# Side-chain substitutions in a nanobody against a GYD family protein

The target was a GYD family protein from *Bradyrhizobium*.

Target sequence: MKYVLLGNLSPEWASRQSERIGKAKARLDNLGIKIESIHYTQGYYDFVDVIDAPNAEAVLAFSVWYSTQGLGRIQSMPAFDAKSFETAIKNAAG

Starting nanobody (VHH), numbered sequentially along the chain: QVQLVETGGGLVQAGGSLRLSCAASGNISSFNSLGWYRQAPGKQRELVAAIVSNGRTIYADSVQGRFTISRDNAKNAVYLQMNSLTPEDTAVYFCNAWRILSGSTFGVDDYWGQGTQVTVSS

In silico complex, binder last:
Amino acid sequence: MKYVLLGNLSPEWASRQSERIGKAKARLDNLGIKIESIHYTQGYYDFVDVIDAPNAEAVLAFSVWYSTQGLGRIQSMPAFDAKSFETAIKNAAG
Amino acid sequence: QVQLVETGGGLVQAGGSLRLSCAASGNISSFNSLGWYRQAPGKQRELVAAIVSNGRTIYADSVQGRFTISRDNAKNAVYLQMNSLTPEDTAVYFCNAWRILSGSTFGVDDYWGQGTQVTVSS
């Protein structure tokens, strides 16, 4: 399943890019989560990622771990392709 | 596309040493992370060791002080020296190379080898 992650980096870790990414990649691999894309953003959020995860519990585990390690905070949103969205439109109509 | 091939696995007695090698089919100098992972039967795959782009290393707590990761950019190779092996180190070991793509793609390359078996007898 695809998710969009919206994240904020802690001040301690914002400039420690190489180490932070290495730790996060290792944890994502342990949870069976694949990164599809990474965007660094200017504004309220510091990064936006697209990921593929086995289930919502894996995404929750990553988000909790990220916070408990002091790396930052993550919000996550399940993401749907256009076909799934059109099916949802039909189901709502009916 | 980059292919990764692990060698150096095998059977070793507890207390022994092995050196794993990972040969890459392409240039490894551009990767954000080069690493070794392992997966024991019935367990999740876990990081063993990684070298990140600024040269810093990351080790799992269970291998700290016993294992050493290194790289040779000229040979496009990554190595894992494993000393003081215990039966708990028995697993399939995988080489991984990962990078964030630049430009408008925003994608990632995430390459994995097929793995090499390490078996540590008591």

Every structure and every gain or loss described here was computed rather than measured.

## CDR2 and CDR3 against the target's helix and strand

The first variant, N54M/D110R, had far lower predicted affinity than the starting design. In the binder, Asn54 of CDR2 had rested against target Ser18, while Asp110 of CDR3 had formed a salt bridge with target Lys25, close to the like-charged Asp29. The variant could not be placed reliably on the target. Arginine might have suited Asp29 but would probably have repelled Lys25, although the effects of the two substitutions could not be separated.

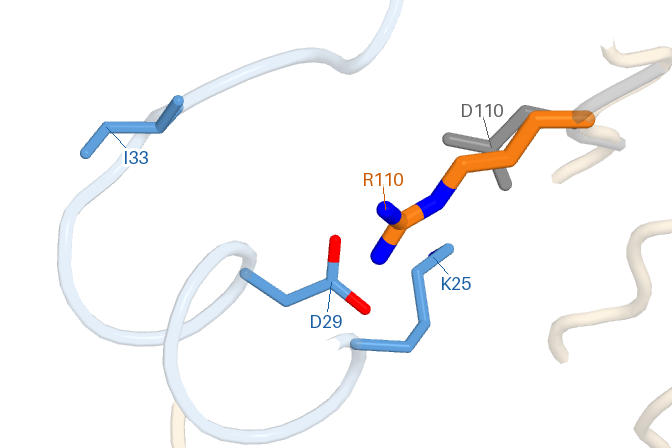
D110R laid onto the earlier design's pose, with the old side chain in gray, the new one in orange, and target Lys25, Asp29 and Ile33 in blue. The close-ups each come from a single predicted structure, whose polar contacts are dashed; the discussion ignores those that don't recur across predictions.

Computed binding went down with F106M/G107A, in CDR3. The binder's Phe106 had lain along a target strand, sharing a backbone-to-backbone hydrogen bond with Ile38 and leaning on His39. Its neighbour Gly107 had only grazed target Glu36 and Ser37. No dependable binding mode emerged, so the lost ring and the reduced backbone freedom both remained possible causes.

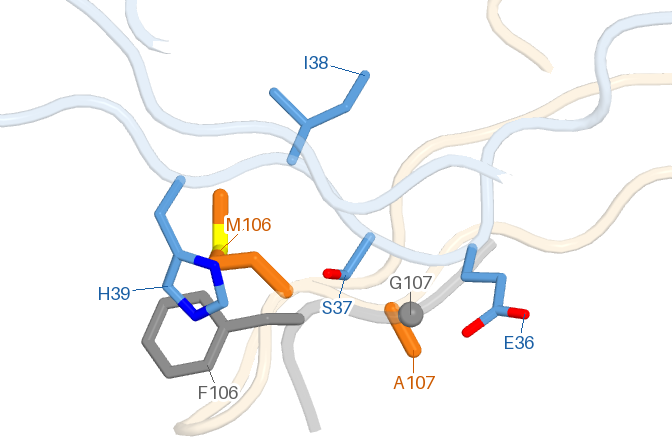
F106M/G107A beside target Glu36, Ser37, Ile38 and His39.

N54E/G107S was predicted to be strongly deleterious. It put a negative charge where the binder had met target Ser18, and a side chain where glycine had skimmed target Glu36 and Ser37. The modelled complex was too uncertain to show which change mattered.

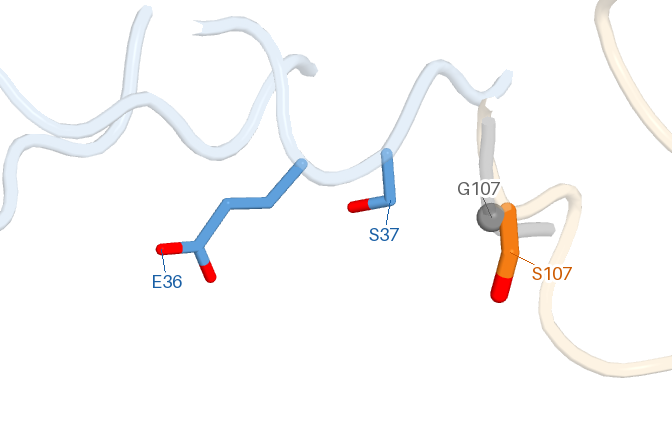
G107S near target Glu36 and Ser37.

The single CDR2 substitution S53D underperformed the starting design in silico. The binder's Ser53 had hydrogen-bonded to Ser18 on the target helix, whereas Asp53 touched that residue without the bond. A serine hydroxyl can donate or accept a hydrogen bond. A carboxylate only accepts and is costly to remove from water, which may have made it a poorer fit.

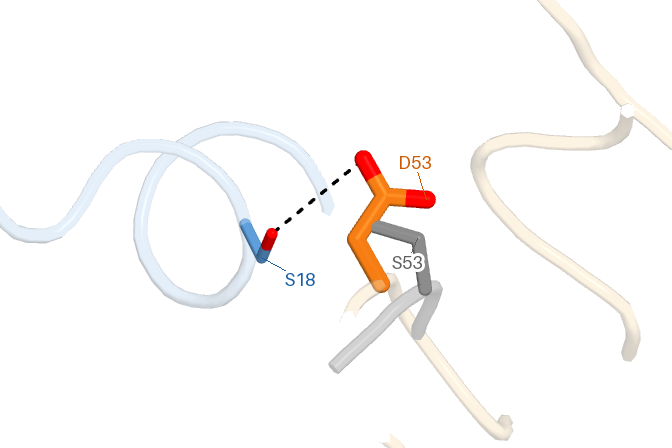
S53D next to target Ser18.

The predicted effect of V52Y, one position earlier in CDR2, was negative. The binder's Val52 had sat against target Ser18, but Tyr52 lay against Gly22, a helical turn away. In the framework, Tyr37 lost both its packing and its hydrogen bond with target Asp29, and Arg45 lost its backbone hydrogen bond to target Asn30. These distant losses suggested that the bulky ring had shifted the nanobody on the helix.

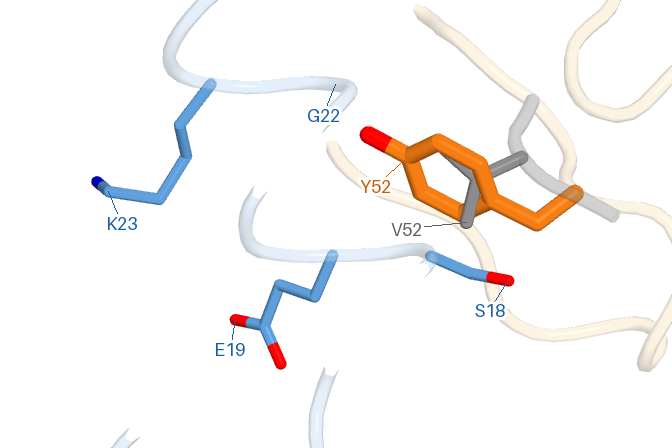
V52Y with target Ser18, Glu19, Gly22 and Lys23.

With I100Y in CDR3, computed binding went down sharply. The binder's Ile100 had made a hydrophobic contact with target Ile38, and the variant had no trustworthy placement. A long, rigid phenol may have been too large for the space that isoleucine filled. The starting design remained the running best.

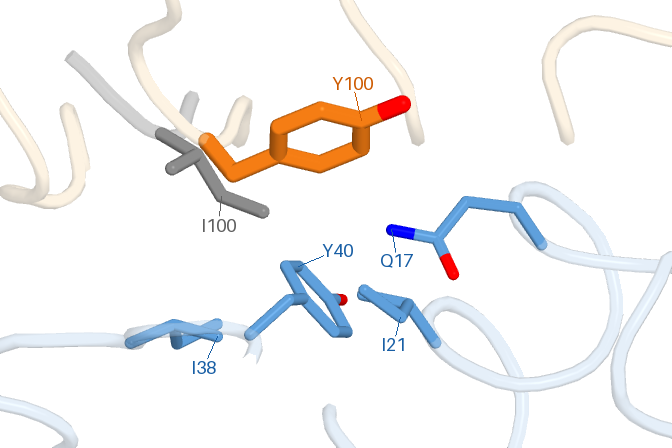
I100Y among target Gln17, Ile21, Ile38 and Tyr40.

## CDR3 around target Lys25

W98F outperformed the starting design in silico and became the running best. The binder's Trp98 had spanned the target's helix and strand, touching Ile21 and Lys25 on one and Ile35 and Ile38 on the other. Phe98 kept these contacts except for Ile38, and the binder's Asn96 gained a hydrogen bond to target Lys25. The smaller ring plausibly preserved the hydrophobic fit while letting a polar partner reach the lysine. Giving up a contact can therefore be worthwhile when neighbouring residues settle better.

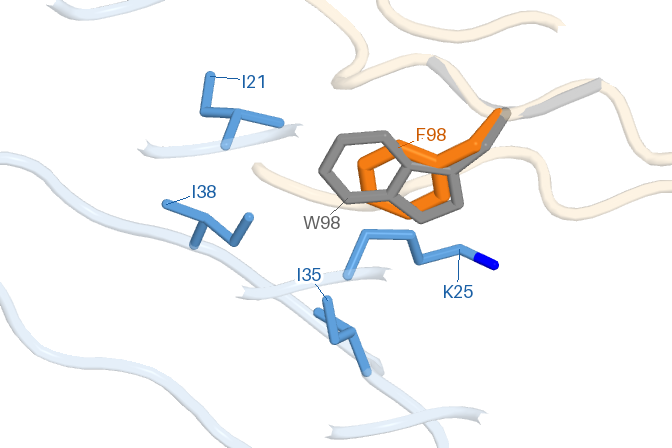
W98F facing target Ile21, Lys25, Ile35 and Ile38.

Adding D110S to the W98F design made predicted affinity much lower. The binder's Ser110 only brushed target Lys25, where aspartate had formed a salt bridge, and the backbone hydrogen bond between framework Arg45 and target Asn30 disappeared. Serine also removed the like-charge pairing with target Asp29, but any relief was apparently outweighed by the lost attraction.

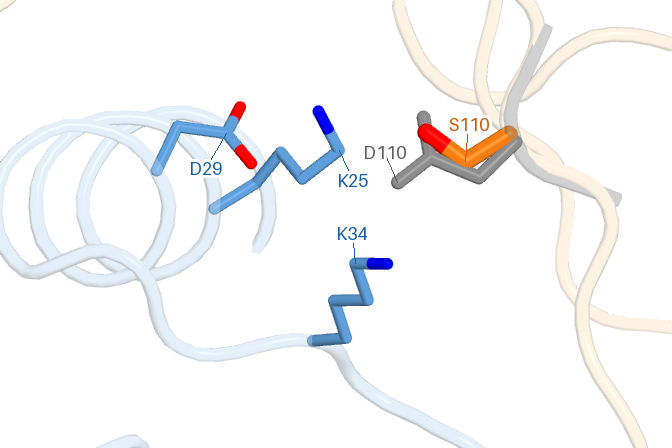
D110S with target Lys25, Asp29 and Lys34.

N54Q/D110S underperformed the running best by a wide margin in silico. It lengthened the binder's amide side chain near target Ser18 and again removed the acidic partner of target Lys25. No reliable complex was obtained. Because D110S alone had caused a large predicted loss, the result said little about glutamine at position 54.

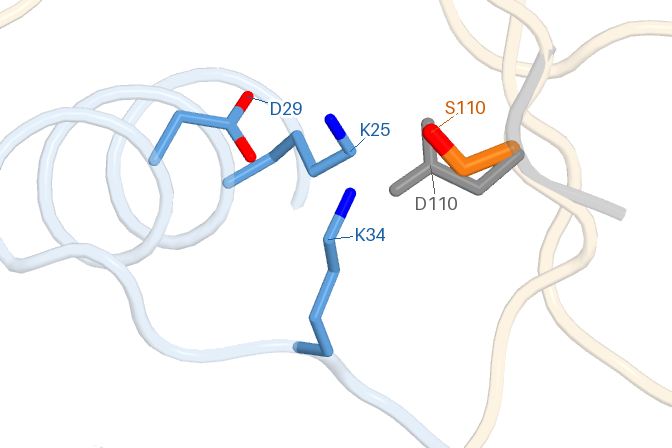
D110S superimposed on the earlier design's pose, near target Lys25, Asp29 and Lys34.

## CDR2 at target Ser18 and Glu19

For S53T/N54Q, the predicted effect was negative. The binder's Thr53 still hydrogen-bonded to target Ser18, now through a backbone group, but Gln54 gave up asparagine's contact with that serine and found no stable replacement. In CDR3, Val108 also lost a contact with target Glu36. Both substitutions were chemically conservative, which suggested that shape and length mattered in this loop.

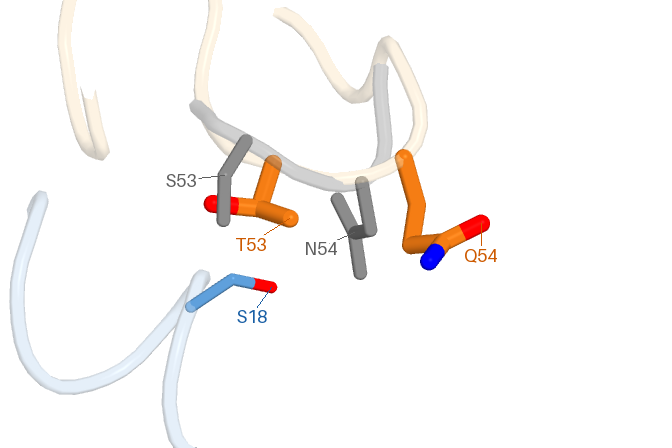
S53T/N54Q beside target Ser18.

Computed binding went down with V52T. The binder's Thr52 touched target Ser18 as valine had, but framework Arg45 lost its backbone hydrogen bond to target Asn30. Threonine is nearly the same shape as valine, with a hydroxyl replacing a methyl group. Together with V52Y, this pointed to a preference for a side chain both small and nonpolar.

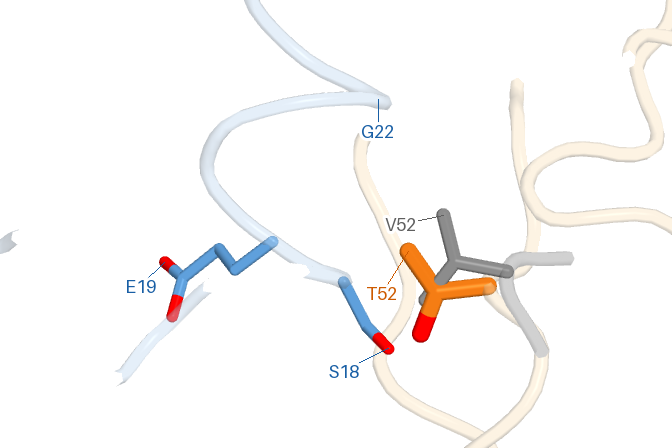
V52T near target Ser18, Glu19 and Gly22.

The variant S53N/N54L was predicted to be deleterious. The binder's Asn53 stayed against target Ser18 without serine's hydrogen bond, and Leu54, unlike the asparagine it replaced, made no lasting contact. Farther away, the binder's Phe98 lost touch with target Ile21. A looser hold on Ser18 may have unsettled the hydrophobic contacts, though neither substitution could be singled out.

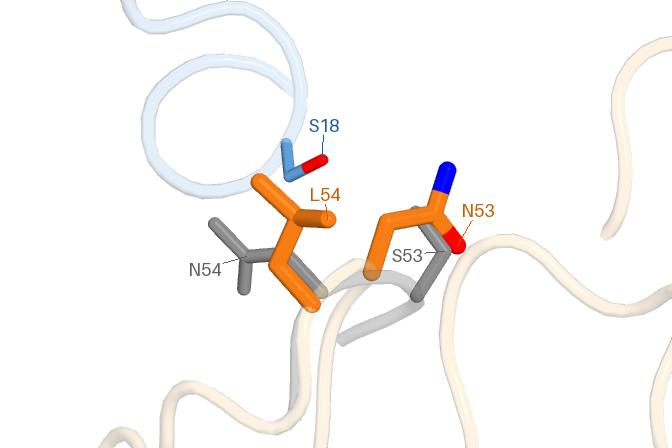
S53N/N54L next to target Ser18.

Predicted affinity was lower for R56Q/G107L than for the running best. In CDR2, Arg56 had formed a salt bridge with target Glu19 while lying near the positively charged target Arg16. Gln56 still touched Glu19 but had no charge to pair with it. In CDR3, Leu107 made only glancing contact with target Glu36 and Ser37, as glycine had. Framework Tyr37 lost its contact with target Ala26, and framework Arg45 its backbone hydrogen bond to target Asn30. The missing salt bridge was a plausible cause, but the leucine could also have contributed.

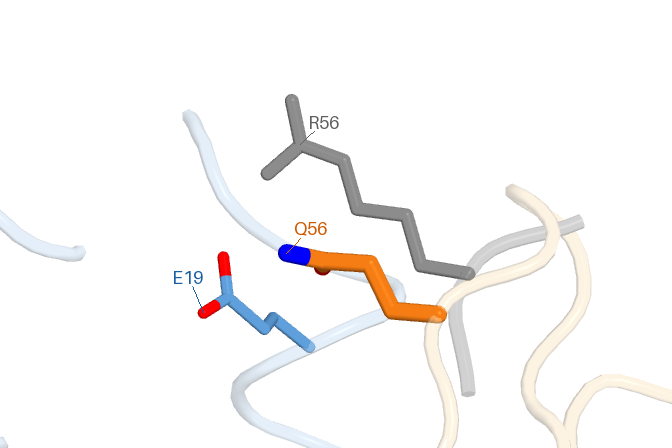
R56Q facing target Glu19.

## The loops across the helix and strand

S53D/F98V had a strongly negative predicted effect. The binder's Ser53 had hydrogen-bonded to target Ser18, and its Phe98 had covered target Ile21, Lys25 and Ile35. The variant's position on the target was left uncertain. Valine was probably too short to span helix and strand, although S53D had already been unfavorable by itself in the starting design.

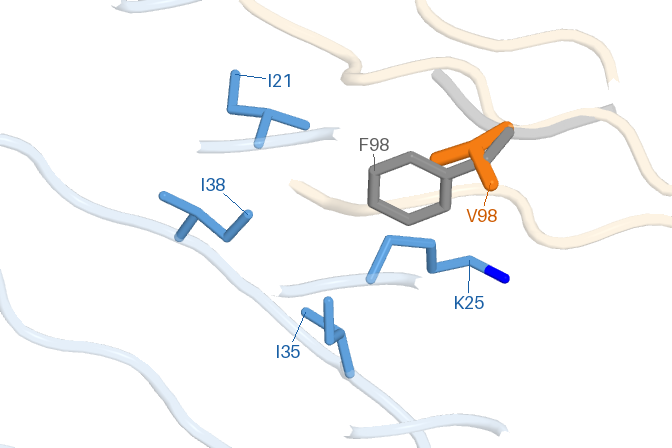
F98V laid onto the earlier design's pose, among target Ile21, Lys25, Ile35 and Ile38.

Computed binding went down steeply with F106L/G107Y. The binder's Leu106 still met target His39, and its Tyr107 made fuller contact with target Glu36 than glycine had. However, the backbone-to-backbone hydrogen bond between position 106 and target Ile38 was gone. Such a bond depends on the path of the main chain, so the pair had probably reshaped the loop at a cost that added side-chain contact could not repay.

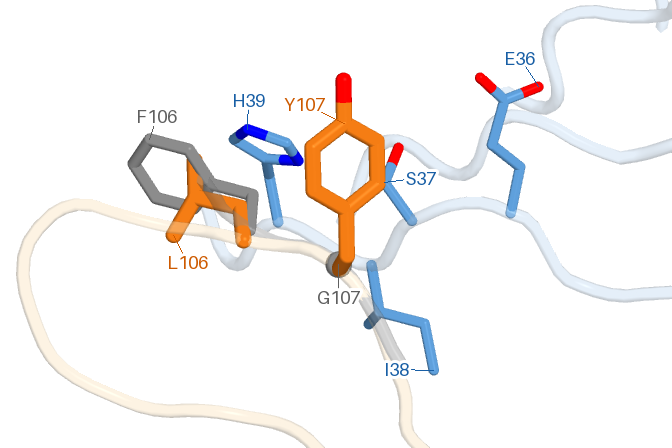
F106L/G107Y along target Glu36, Ser37, Ile38 and His39.

S53N/I100R underperformed in silico, leaving the W98F design as the running best. This time the binder's Asn53 kept a hydrogen bond to target Ser18. Its Arg100 retained the contacts that isoleucine had made with target Ile21 and Ile38, and added packing and a hydrogen bond with target Tyr40. The binder's Val108 lost its contact with target Glu36. These contacts did not readily explain the decline, though placing a long, charged side chain against hydrophobic residues may have been costly.

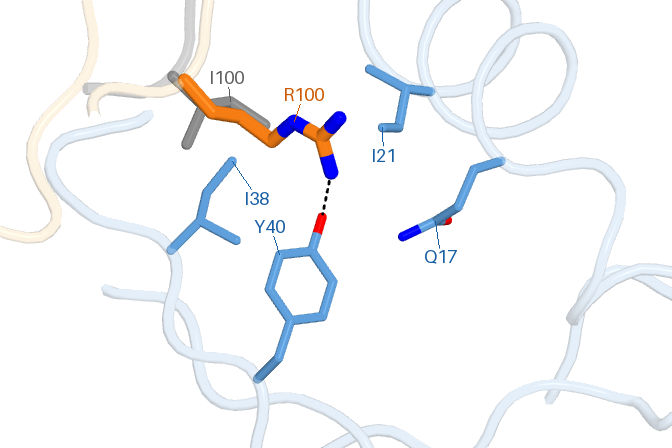
I100R with target Gln17, Ile21, Ile38 and Tyr40.

Predicted affinity was higher with S33L/R56K, and both substitutions were kept. In CDR1, Ser33 had made no consistent contact, whereas Leu33 reached Gly22 and Lys25 on the target helix. Glycine leaves a helix surface open and lysine has a nonpolar stem, so both can accommodate leucine. In CDR2, Lys56 preserved the salt bridge with target Glu19 and rested against that residue, without arginine's close approach to target Arg16. The binder's Val108 lost its contact with target Glu36 here too, which suggested that this contact was dispensable. The gain could have come from new packing, reduced repulsion or both.

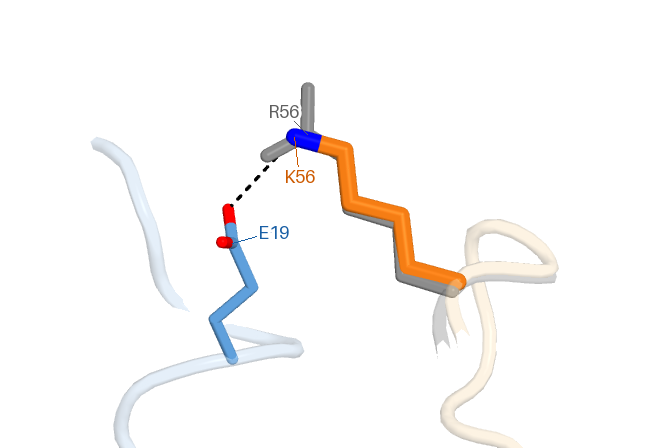
R56K beside target Glu19.

## The interface as a whole

The best design overall carried S33L/R56K/W98F. Its predicted affinity was far higher than that of the starting design, and its interface was modelled with moderate confidence.

Final sequence: QVQLVETGGGLVQAGGSLRLSCAASGNISSFNLLGWYRQAPGKQRELVAAIVSNGKTIYADSVQGRFTISRDNAKNAVYLQMNSLTPEDTAVYFCNAFRILSGSTFGVDDYWGQGTQVTVSS

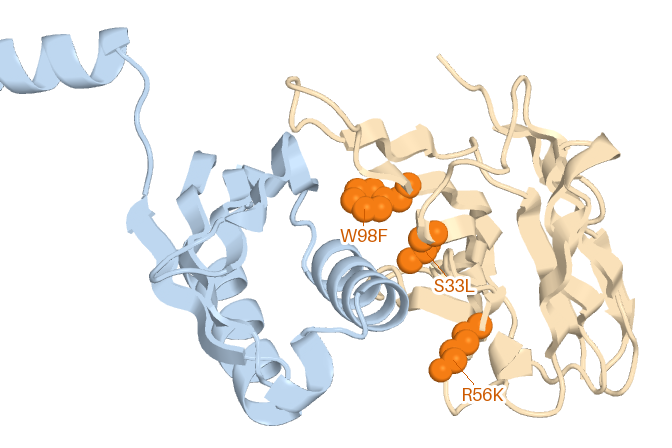
The whole final complex, with the target in pale blue, the binder in pale orange and the S33L/R56K/W98F side chains as orange spheres.

The predictions favored hydrophobic side chains of moderate size over the target's Ile21, Ile35 and Ile38, supplied by the binder's Phe98, Ile100 and Val108. Leucine at binder position 33 extended this cover along the helix, though it was tested only together with Lys56. They also favored opposite charges for two of the helix's charged residues: the binder's Asp110 for target Lys25, supported by a hydrogen bond from Asn96, and the binder's Lys56 for target Glu19.

At target Ser18, the preferred binder residues were a small, nonpolar Val52, a hydrogen-bonding Ser53 and a short, polar Asn54. Along the target strand, the predictions favored keeping the binder's Phe106 and Gly107 together, with the backbone bond to target Ile38 intact. Framework Tyr37, Gln44, Arg45, Leu47 and Trp112 covered target Ala26, Asp29 and Asn30, and several unfavorable loop substitutions disturbed contacts there.

On these predictions, the clearest changes to avoid in the binder were removing the negative charge at 110, placing tyrosine at 100, adding bulk or polarity at 52, and introducing aspartate at 53. Shrinking position 98 to valine, neutralizing 56, putting arginine at 100 and replacing Asn54, Phe106 or Gly107 also looked unfavorable, but that evidence came only from paired substitutions.